# Reading a nanobody interface, substitution by substitution

The surface this nanobody covers is made mostly of strands and loops, with a little helix, on a FeS cluster biogenesis domain-containing protein from Bacillaceae. It mixes hydrophobic side chains with polar and charged ones. All structures and binding effects here are computed, and none has been checked by experiment.

Target sequence: MKVHFTELAKDQLDSYYNEHQQQAGLQLLYDTDGCGCSVDGVFILTIQDEQEHVDMELSSNYRPVGIESRHAVFLDEEMTVDFLPKYQTFMLKSDQQIINPRMRFVSRRENDGEET

Starting nanobody: QVQLQESGGGLVQAGGSLRLSCAASGGTVSTYNMGWFRQAPGKEREFVAASFREVDLTYYADSVRGRFTISRDNAKNTVYLEMNSLKPEDTAVYYCAAWLSPIVRLSGQGSADFWGQGTQVTVSS

In silico complex, binder last:
Amino acid sequence: MKVHFTELAKDQLDSYYNEHQQQAGLQLLYDTDGCGCSVDGVFILTIQDEQEHVDMELSSNYRPVGIESRHAVFLDEEMTVDFLPKYQTFMLKSDQQIINPRMRFVSRRENDGEET
Amino acid sequence: QVQLQESGGGLVQAGGSLRLSCAASGGTVSTYNMGWFRQAPGKEREFVAASFREVDLTYYADSVRGRFTISRDNAKNTVYLEMNSLKPEDTAVYYCAAWLSPIVRLSGQGSADFWGQGTQVTVSS
């Protein structure tokens, strides 16, 4: 499985990585733990956390990207992470489908302290 | 189950405009991702445009971006496709479609869950 980051997506993420001196990879996290509105999950883009259960790594043209392997059924063999300046959002897509038209980037874990 | 009925097709000169309508019944358009596909003779059905229900976001196939506009009128339970600068290559049967899933499939079997009967658009040179 492969993930291609567009130049706009890389530029947006580089702002975070450089500002916070972050070194960790990325994760496509299937989030079902919303604020009581978790009927179906959505993918979010986040910083890999050693406490998260990431057991599968995707090929990437940017930074390492991990997922939980049980969620691969919702994804495609070749995907794109784009950034849409008009909507100020990421998009996760493939040639076959739009997986998340408005994918959030969640850049930190509140109250867990800073990663080192 | 939602039923979809297209209208507004016809014959138009190249460079002309048409507005297609998709009236829904038995369901509410605001609860679906809605879109348009088209099929030219001897070709596979292809994605044209989508409107996502939970966000104010529209998505277009490259071949129509900048020329076509999808919109909704929730009060009329209707979705529109405004087609401008029409080309002979736009000649096809246009289908309204709805997705149950938050994931919008663009191609392959079972791309959308509900389909209209289609309306013919013919663009003459």
């Amino acid at each position: 499985m492969k993930v291609h980051f567009t130049e706009l997506a890389k530029d947006q993420l580089d702002s975070y990585y450089n500002e916070h001196q972050q070194q960790a990879g990325l994760q496509l996290l299937y989030d079902t733990d919303g604020c009581g509105c978790s009927v179906d999950g959505v993918f979010i883009l986040t910083i890999q956390d050693e406490q998260e259960h990431v057991d599968m790594e995707l090929s990437s043209n940017y930074r390492p990207v991990g997922i939980e392997s049980r969620h691969a059924v919702f994804l495609d063999e070749e995907m794109t992470v784009d950034f849409l300046p008009k909507y100020q959002t990421f998009m996760l897509k493939s040639d076959q489908q739009i997986i998340n038209p408005r994918m959030r980037f969640v850049s930190r874990r509140e109250n867990d302290g800073e990663e080192t | 189950q939602v039923q979809l009925q297209e209208s507004g097709g016809g014959l138009v000169q190249a460079g002309g405009s048409l507005r297609l309508s998709c009236a829904a019944s038995g369901g509410t358009v605001s609860t679906y991702n809605m879109g348009w596909f088209r099929q030219a003779p001897g070709k596979e059905r292809e994605f044209v445009a989508a409107s996502f229900r939970e966000v104010d976001l529209t998505y277009y196939a490259d071949s129509v971006r900048g020329r076509f506009t999808i919109s909704r009128d929730n009060a009329k339970n209707t979705v529109y496709l405004e087609m401008n600068s029409l080309k002979p290559e736009d000649t096809a049967v246009y289908y309204c479609a709805a997705w149950l899933s938050p994931i919008v499939r663009l191609s392959g079997q079972g791309s959308a869950d509900f389909w209209g009967q289609g309306t013919q658009v013919t663009v003459s040179s």

Numbering runs sequentially along each chain, not by an antibody scheme. The binder's CDR2 loop meets target Tyr87, Met91, Ile98, Pro101 and Arg102, while CDR3 follows target Gln96 to Ile99. Each step alters the working design, the best binder so far, and is compared with it.

## Step 1

Binder Leu57 rests against target Tyr87 and Pro101. What does L57E do?

Prediction: The variant binds much more weakly, with no reliable pose, and is dropped. Glutamate probably sheds water at a high cost beside these two rings.

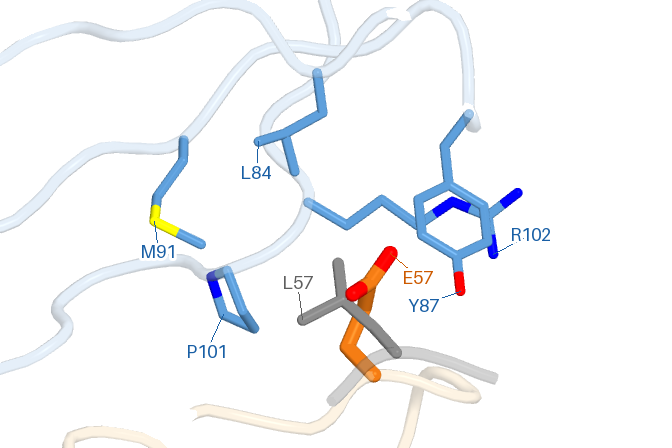
L57E near target Tyr87 and Pro101, with the old side chain gray, the new one orange and target residues blue. In every panel, a dashed line is a polar contact in that particular model; some don't hold up in repeat predictions, and the text doesn't count them.

## Step 2

Binder Leu57 touches target Tyr87 and Pro101, and binder Tyr59 lies on target Met91 and Ile98. How do L57N and Y59F fare together?

Prediction: Computed binding falls sharply, and the placement becomes uncertain. A polar residue at 57 may again be the trouble, though the missing hydroxyl at 59 could also matter.

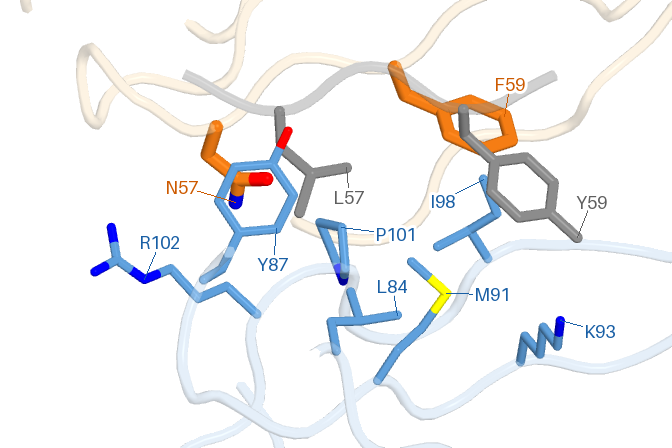
L57N and Y59F among target Tyr87, Met91, Ile98 and Pro101.

## Step 3

Binder Thr58 grazes target Tyr87, and binder Ile103 contacts target Gln97 and Ile99. Binder Leu106 covers target Gln96 to Ile98, pairing backbones with Gln96. What follows from T58L, I103K and L106I?

Prediction: Computed binding goes up, and all three enter the working design. The backbone of Leu58 hydrogen-bonds to target Tyr87, Lys103 keeps the old contacts, and Ile106 adds target Asp95. Binder Glu54 gains a salt bridge to target Arg102, while binder Leu57 trades target Pro101 for Leu84 and Arg102. CDR2 may sit better, but no single substitution can claim the gain.

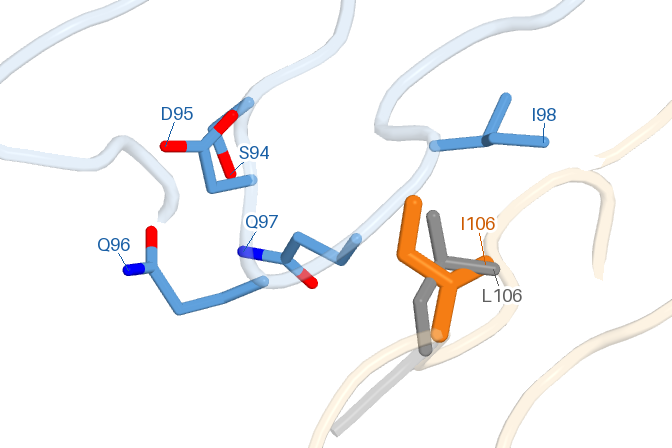
L106I beside target Asp95 to Ile98.

## Step 4

Binder Asp56 brushes target Tyr87, binder Tyr59 covers target Met91 and Ile98, and binder Arg105 skims target Gln96 and Gln97. What comes of D56S, Y59D and R105E?

Prediction: This version binds far more weakly and has no dependable pose. Aspartate facing two hydrophobic side chains is a plausible cause, although the charge reversal at 105 may contribute.

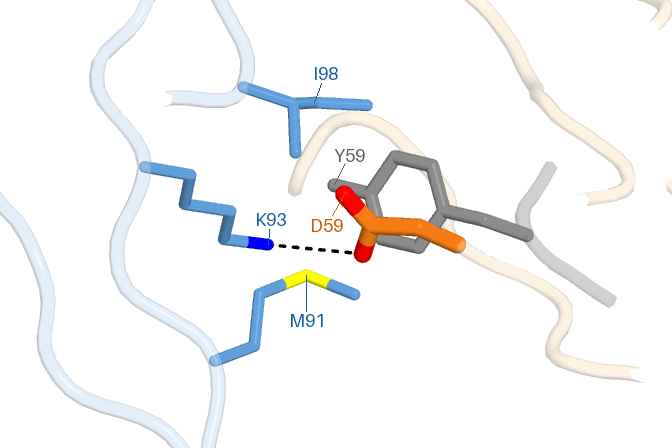
Y59D with target Met91, Lys93 and Ile98.

## Step 5

Binder Phe52 sits against target Ile98 and Pro101. What is the effect of F52I?

Prediction: Computed binding drops steeply, leaving no trustworthy pose. Isoleucine is hydrophobic too, so the size and flat face of the ring probably matter.

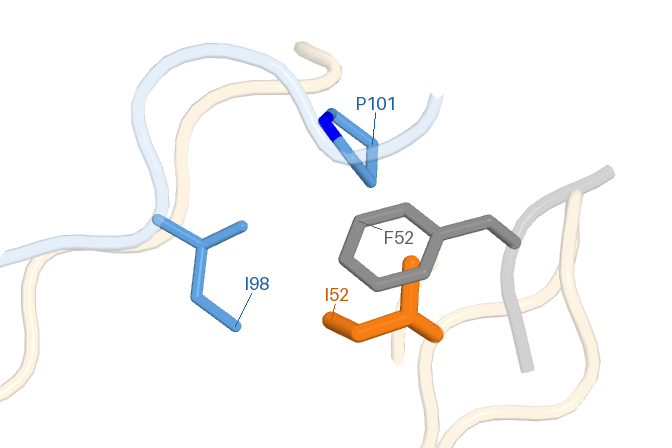
F52I next to target Ile98 and Pro101.

## Step 6

Binder Ile106 contacts target Asp95 to Ile98 and shares a backbone hydrogen bond with Gln96. What happens with I106L, a return to the starting residue?

Prediction: The nanobody binds more tightly, so Leu106 is carried forward. It keeps the backbone bond but leaves target Asp95, and binder Ser107 loses its backbone bond to target Gln96. These contacts do not explain the gain. The result does suggest that step 3 owed its improvement to position 58, 103 or both.

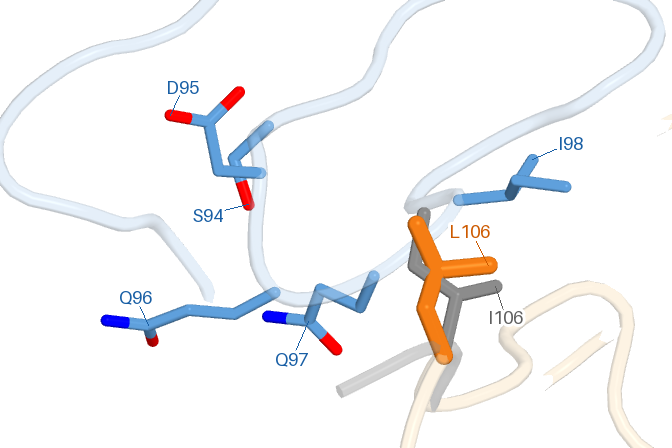
I106L along target Ser94 to Ile98.

## Step 7

Binder Phe52 meets target Ile98 and Pro101, while the backbone of binder Leu58 bonds to target Tyr87. Where do F52L and L58V lead?

Prediction: Binding is much weaker, and the complex is poorly defined. Losing the ring could suffice, as in step 5, so valine's part is unknown.

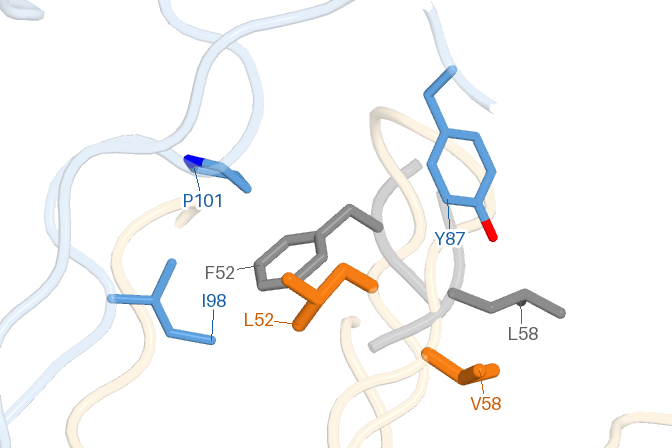
F52L and L58V with target Tyr87, Ile98 and Pro101.

## Step 8

Binder Arg53 has no lasting target contact, binder Asp56 grazes target Tyr87, and binder Leu57 touches target Leu84, Tyr87 and Arg102. What about R53L, D56Y and L57I?

Prediction: Computed binding is about the same, and the working design stands. Positions 53 and 56 remain peripheral. Ile57 retains target Tyr87 and Arg102 but loses Leu84, and binder Val55 leaves target Arg102. Position 57 seems to tolerate another hydrophobic shape.

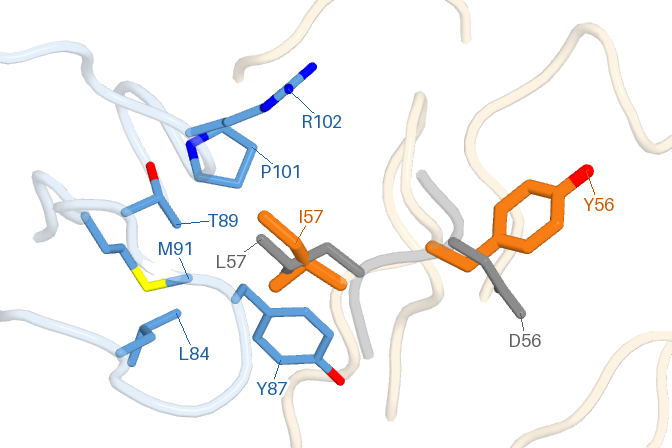
L57I and D56Y near target Leu84, Tyr87 and Arg102.

## Step 9

Binder Arg105 makes only glancing contact with target Gln96 and Gln97. How does R105H compare?

Prediction: Computed binding goes down, and arginine stays. Histidine touches the same residues just as lightly, so the contacts offer no explanation.

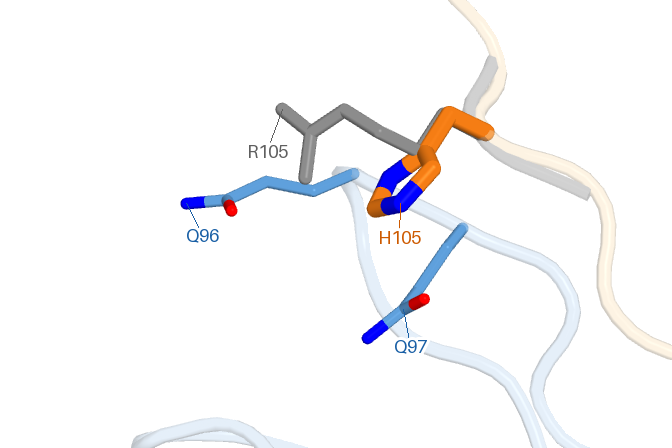
R105H beside target Gln96 and Gln97.

## Step 10

Binder Leu58 bonds through its backbone to target Tyr87, and binder Leu106 lies across target Gln96 to Ile98. What do L58M and L106R bring?

Prediction: The variant binds more weakly and is set aside. Both positions keep their backbone bonds. Arg106 hydrogen-bonds to the backbone of target Ser94 and contacts Asp95 and Gln96, but leaves Gln97 and Ile98, while binder Phe47 now touches target Ile98. The new polar bond may not repay the lost packing, though Met58 could share responsibility.

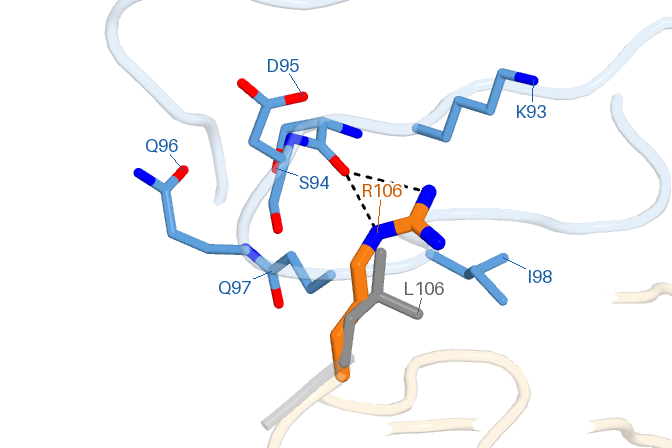
L106R with target Lys93 to Ile98.

## Step 11

Binder Phe52 and Leu106 both touch target Ile98, the first also meeting Pro101 and the second Gln96 and Gln97. What results from F52L with L106I?

Prediction: Computed binding goes far down, with no settled pose. Ile106 is compatible with a defined complex in step 3, making the lost ring the likelier main cause.

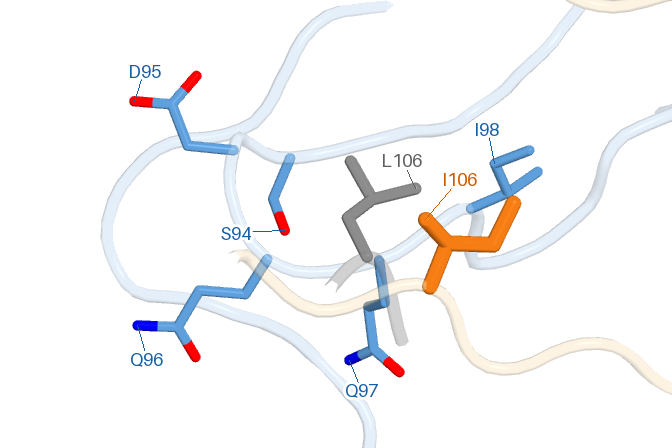
L106I against target Gln96, Gln97 and Ile98.

## Step 12

Binder Val104 contacts target Ile98 and pairs with its backbone. Binder Leu106 does likewise with target Gln96, also touching Gln97 and Ile98. How do V104Y and L106N affect this stretch?

Prediction: The design binds much more weakly and cannot be placed reliably. Tyrosine may crowd the paired backbones, or asparagine may cover target Ile98 poorly.

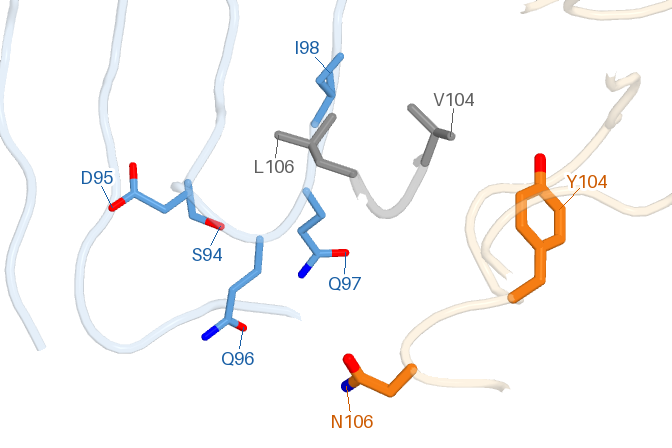
L106N and V104Y, overlaid on the earlier design's pose, near target Gln96 to Ile98.

## Step 13

Binder Phe52 contacts target Ile98 and Pro101, binder Val55 touches target Arg102, and binder Leu58 bonds to target Tyr87. What do F52S, V55E and L58Y do?

Prediction: A large fall in computed binding accompanies an uncertain pose. Small, polar serine probably cannot replace the ring, though the other two effects are not isolated.

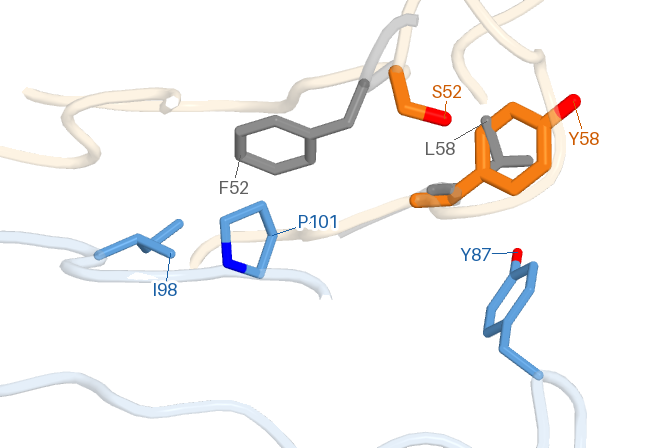
F52S and L58Y, overlaid on the earlier design's pose, with target Tyr87, Ile98 and Pro101.

## Step 14

Binder Phe52, Tyr59 and Val104 all contact target Ile98. Tyr59 also covers target Met91 and, in the working design, hydrogen-bonds to Lys93. What follows from F52V, Y59Q and V104L?

Prediction: Binding is far weaker, and no convincing pose emerges. Removing both rings plausibly uncovers target Ile98, while Leu104 cannot be judged separately.

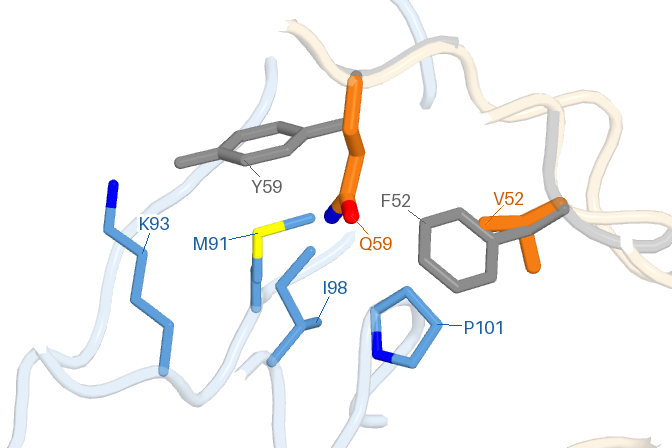
Y59Q and F52V, overlaid on the earlier design's pose, around target Met91, Lys93, Ile98 and Pro101.

## Step 15

Binder Val55 touches target Arg102, and binder Lys103 now rests on target Ile99. How do V55E and K103M fare?

Prediction: Computed binding holds roughly level, and neither is adopted. Met103 contacts target Gln97 and Ile99. Glu55 forms a salt bridge with target Arg102, but binder Glu54 loses its own, so one bridge may simply replace another.

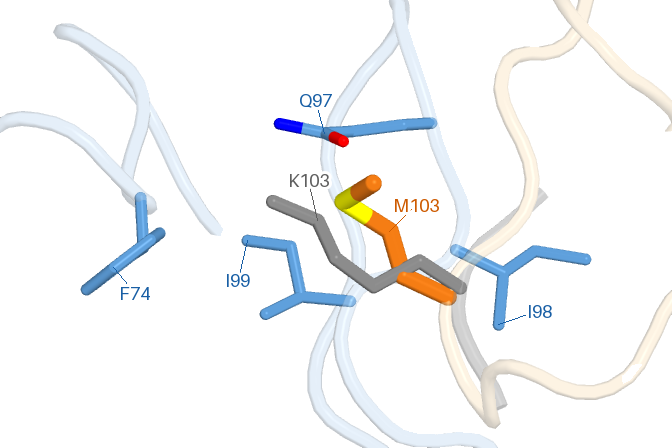
K103M near target Gln97 and Ile99.

## Step 16

Binder Tyr59 lies on target Met91 and Ile98 and hydrogen-bonds to Lys93. What does Y59M do alone?

Prediction: The nanobody binds much more weakly, and tyrosine stays. Met59 still touches target Met91 and Ile98, but the Lys93 bond disappears. Binder Phe52 loses target Ile98, while binder Leu57 regains target Pro101. Tyrosine probably supplies both a polar anchor and a shape that helps seat CDR2.

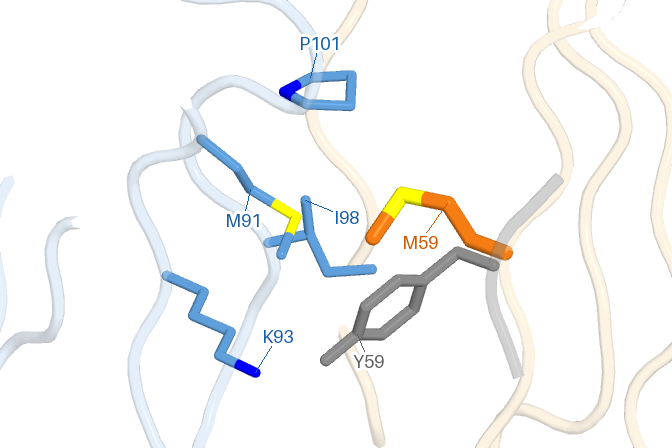
Y59M with target Met91, Lys93, Ile98 and Pro101.

## Step 17

Binder Lys103 rests on target Ile99, and binder Val104 meets target Ile98 through packing and a backbone bond. What comes of K103R and V104M?

Prediction: Computed binding goes up, and both join the working design. Arg103 lies along target Gln97 and Ile99, hydrogen-bonding to Gln97 and the backbone of Phe74. Met104 preserves valine's contacts. Arginine's broad, hydrogen-donating tip may explain the gain, but neither substitution is tried alone.

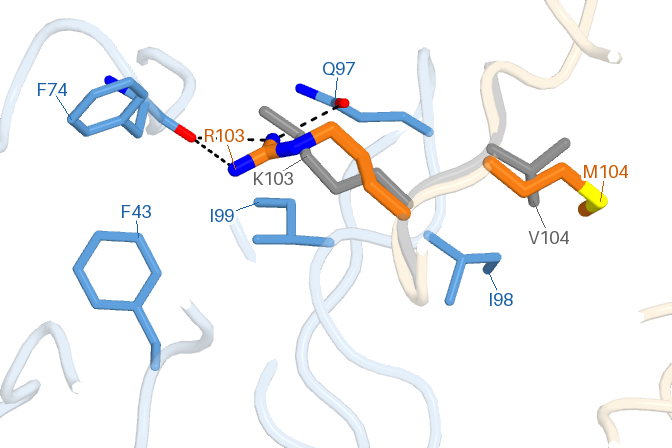
K103R and V104M among target Phe74, Gln97, Ile98 and Ile99.

## Step 18

Binder Phe52, Tyr59 and Leu106 surround target Ile98, also reaching Pro101, Met91 and Gln96 respectively. What happens with F52M, Y59R and L106E?

Prediction: Computed binding falls a long way, without a credible pose, and the variant is discarded. Losing both rings and bringing charges near target Ile98 probably disrupts the hydrophobic packing.

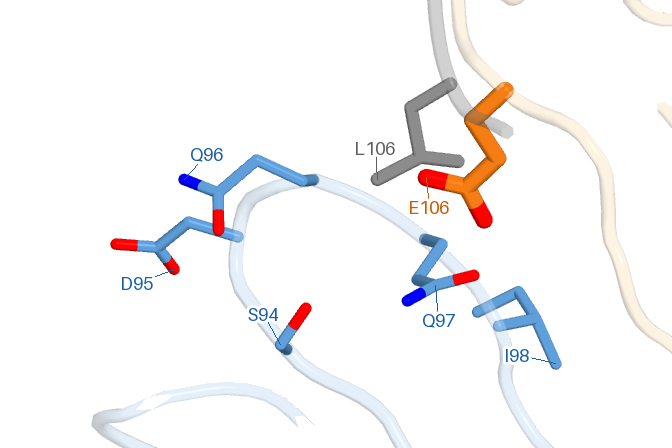
L106E, overlaid on the earlier design's pose, beside target Ser94 to Ile98.

## What this target wants from a binder

The best design comes from step 17 and carries T58L, I103R and V104M. It has a confidently modelled interface and is predicted to bind much more tightly than the start.

Final nanobody: QVQLQESGGGLVQAGGSLRLSCAASGGTVSTYNMGWFRQAPGKEREFVAASFREVDLLYYADSVRGRFTISRDNAKNTVYLEMNSLKPEDTAVYYCAAWLSPRMRLSGQGSADFWGQGTQVTVSS

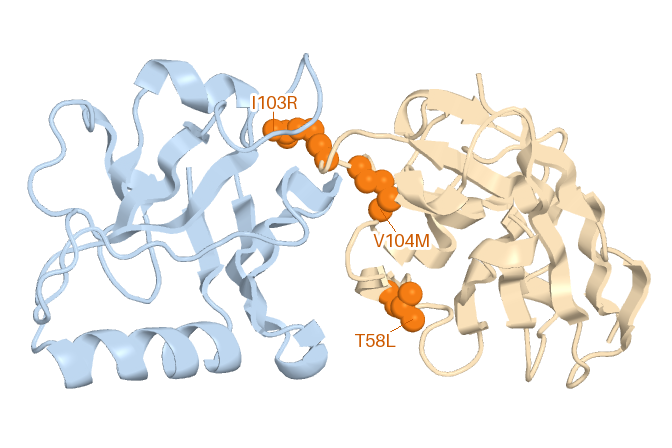
The final complex, with the target pale blue, the binder pale orange and side chains that differ from the start as orange spheres.

The predictions favor hydrophobic cover around target Ile98. That means binder Phe52 against Ile98 and Pro101, Tyr59 spanning Met91 and Ile98 while bonding to Lys93, and leucine in preference to isoleucine at 106. Binder positions 104 and 106 pair backbones with target Ile98 and Gln96, and methionine or valine suits 104.

Near target Tyr87, the models favor leucine or isoleucine at binder position 57, with Leu58 offering a backbone hydrogen bond. Charge fits around this core: a binder glutamate by target Arg102, and binder Arg103 reaching target Gln97 and Phe74. Binder Arg105 is preferred to histidine despite its light contact.

The predictions argue against removing the ring at 52, replacing Tyr59, or putting polar or charged side chains at 57 or 106, although the evidence against those at 106 comes only from combined substitutions.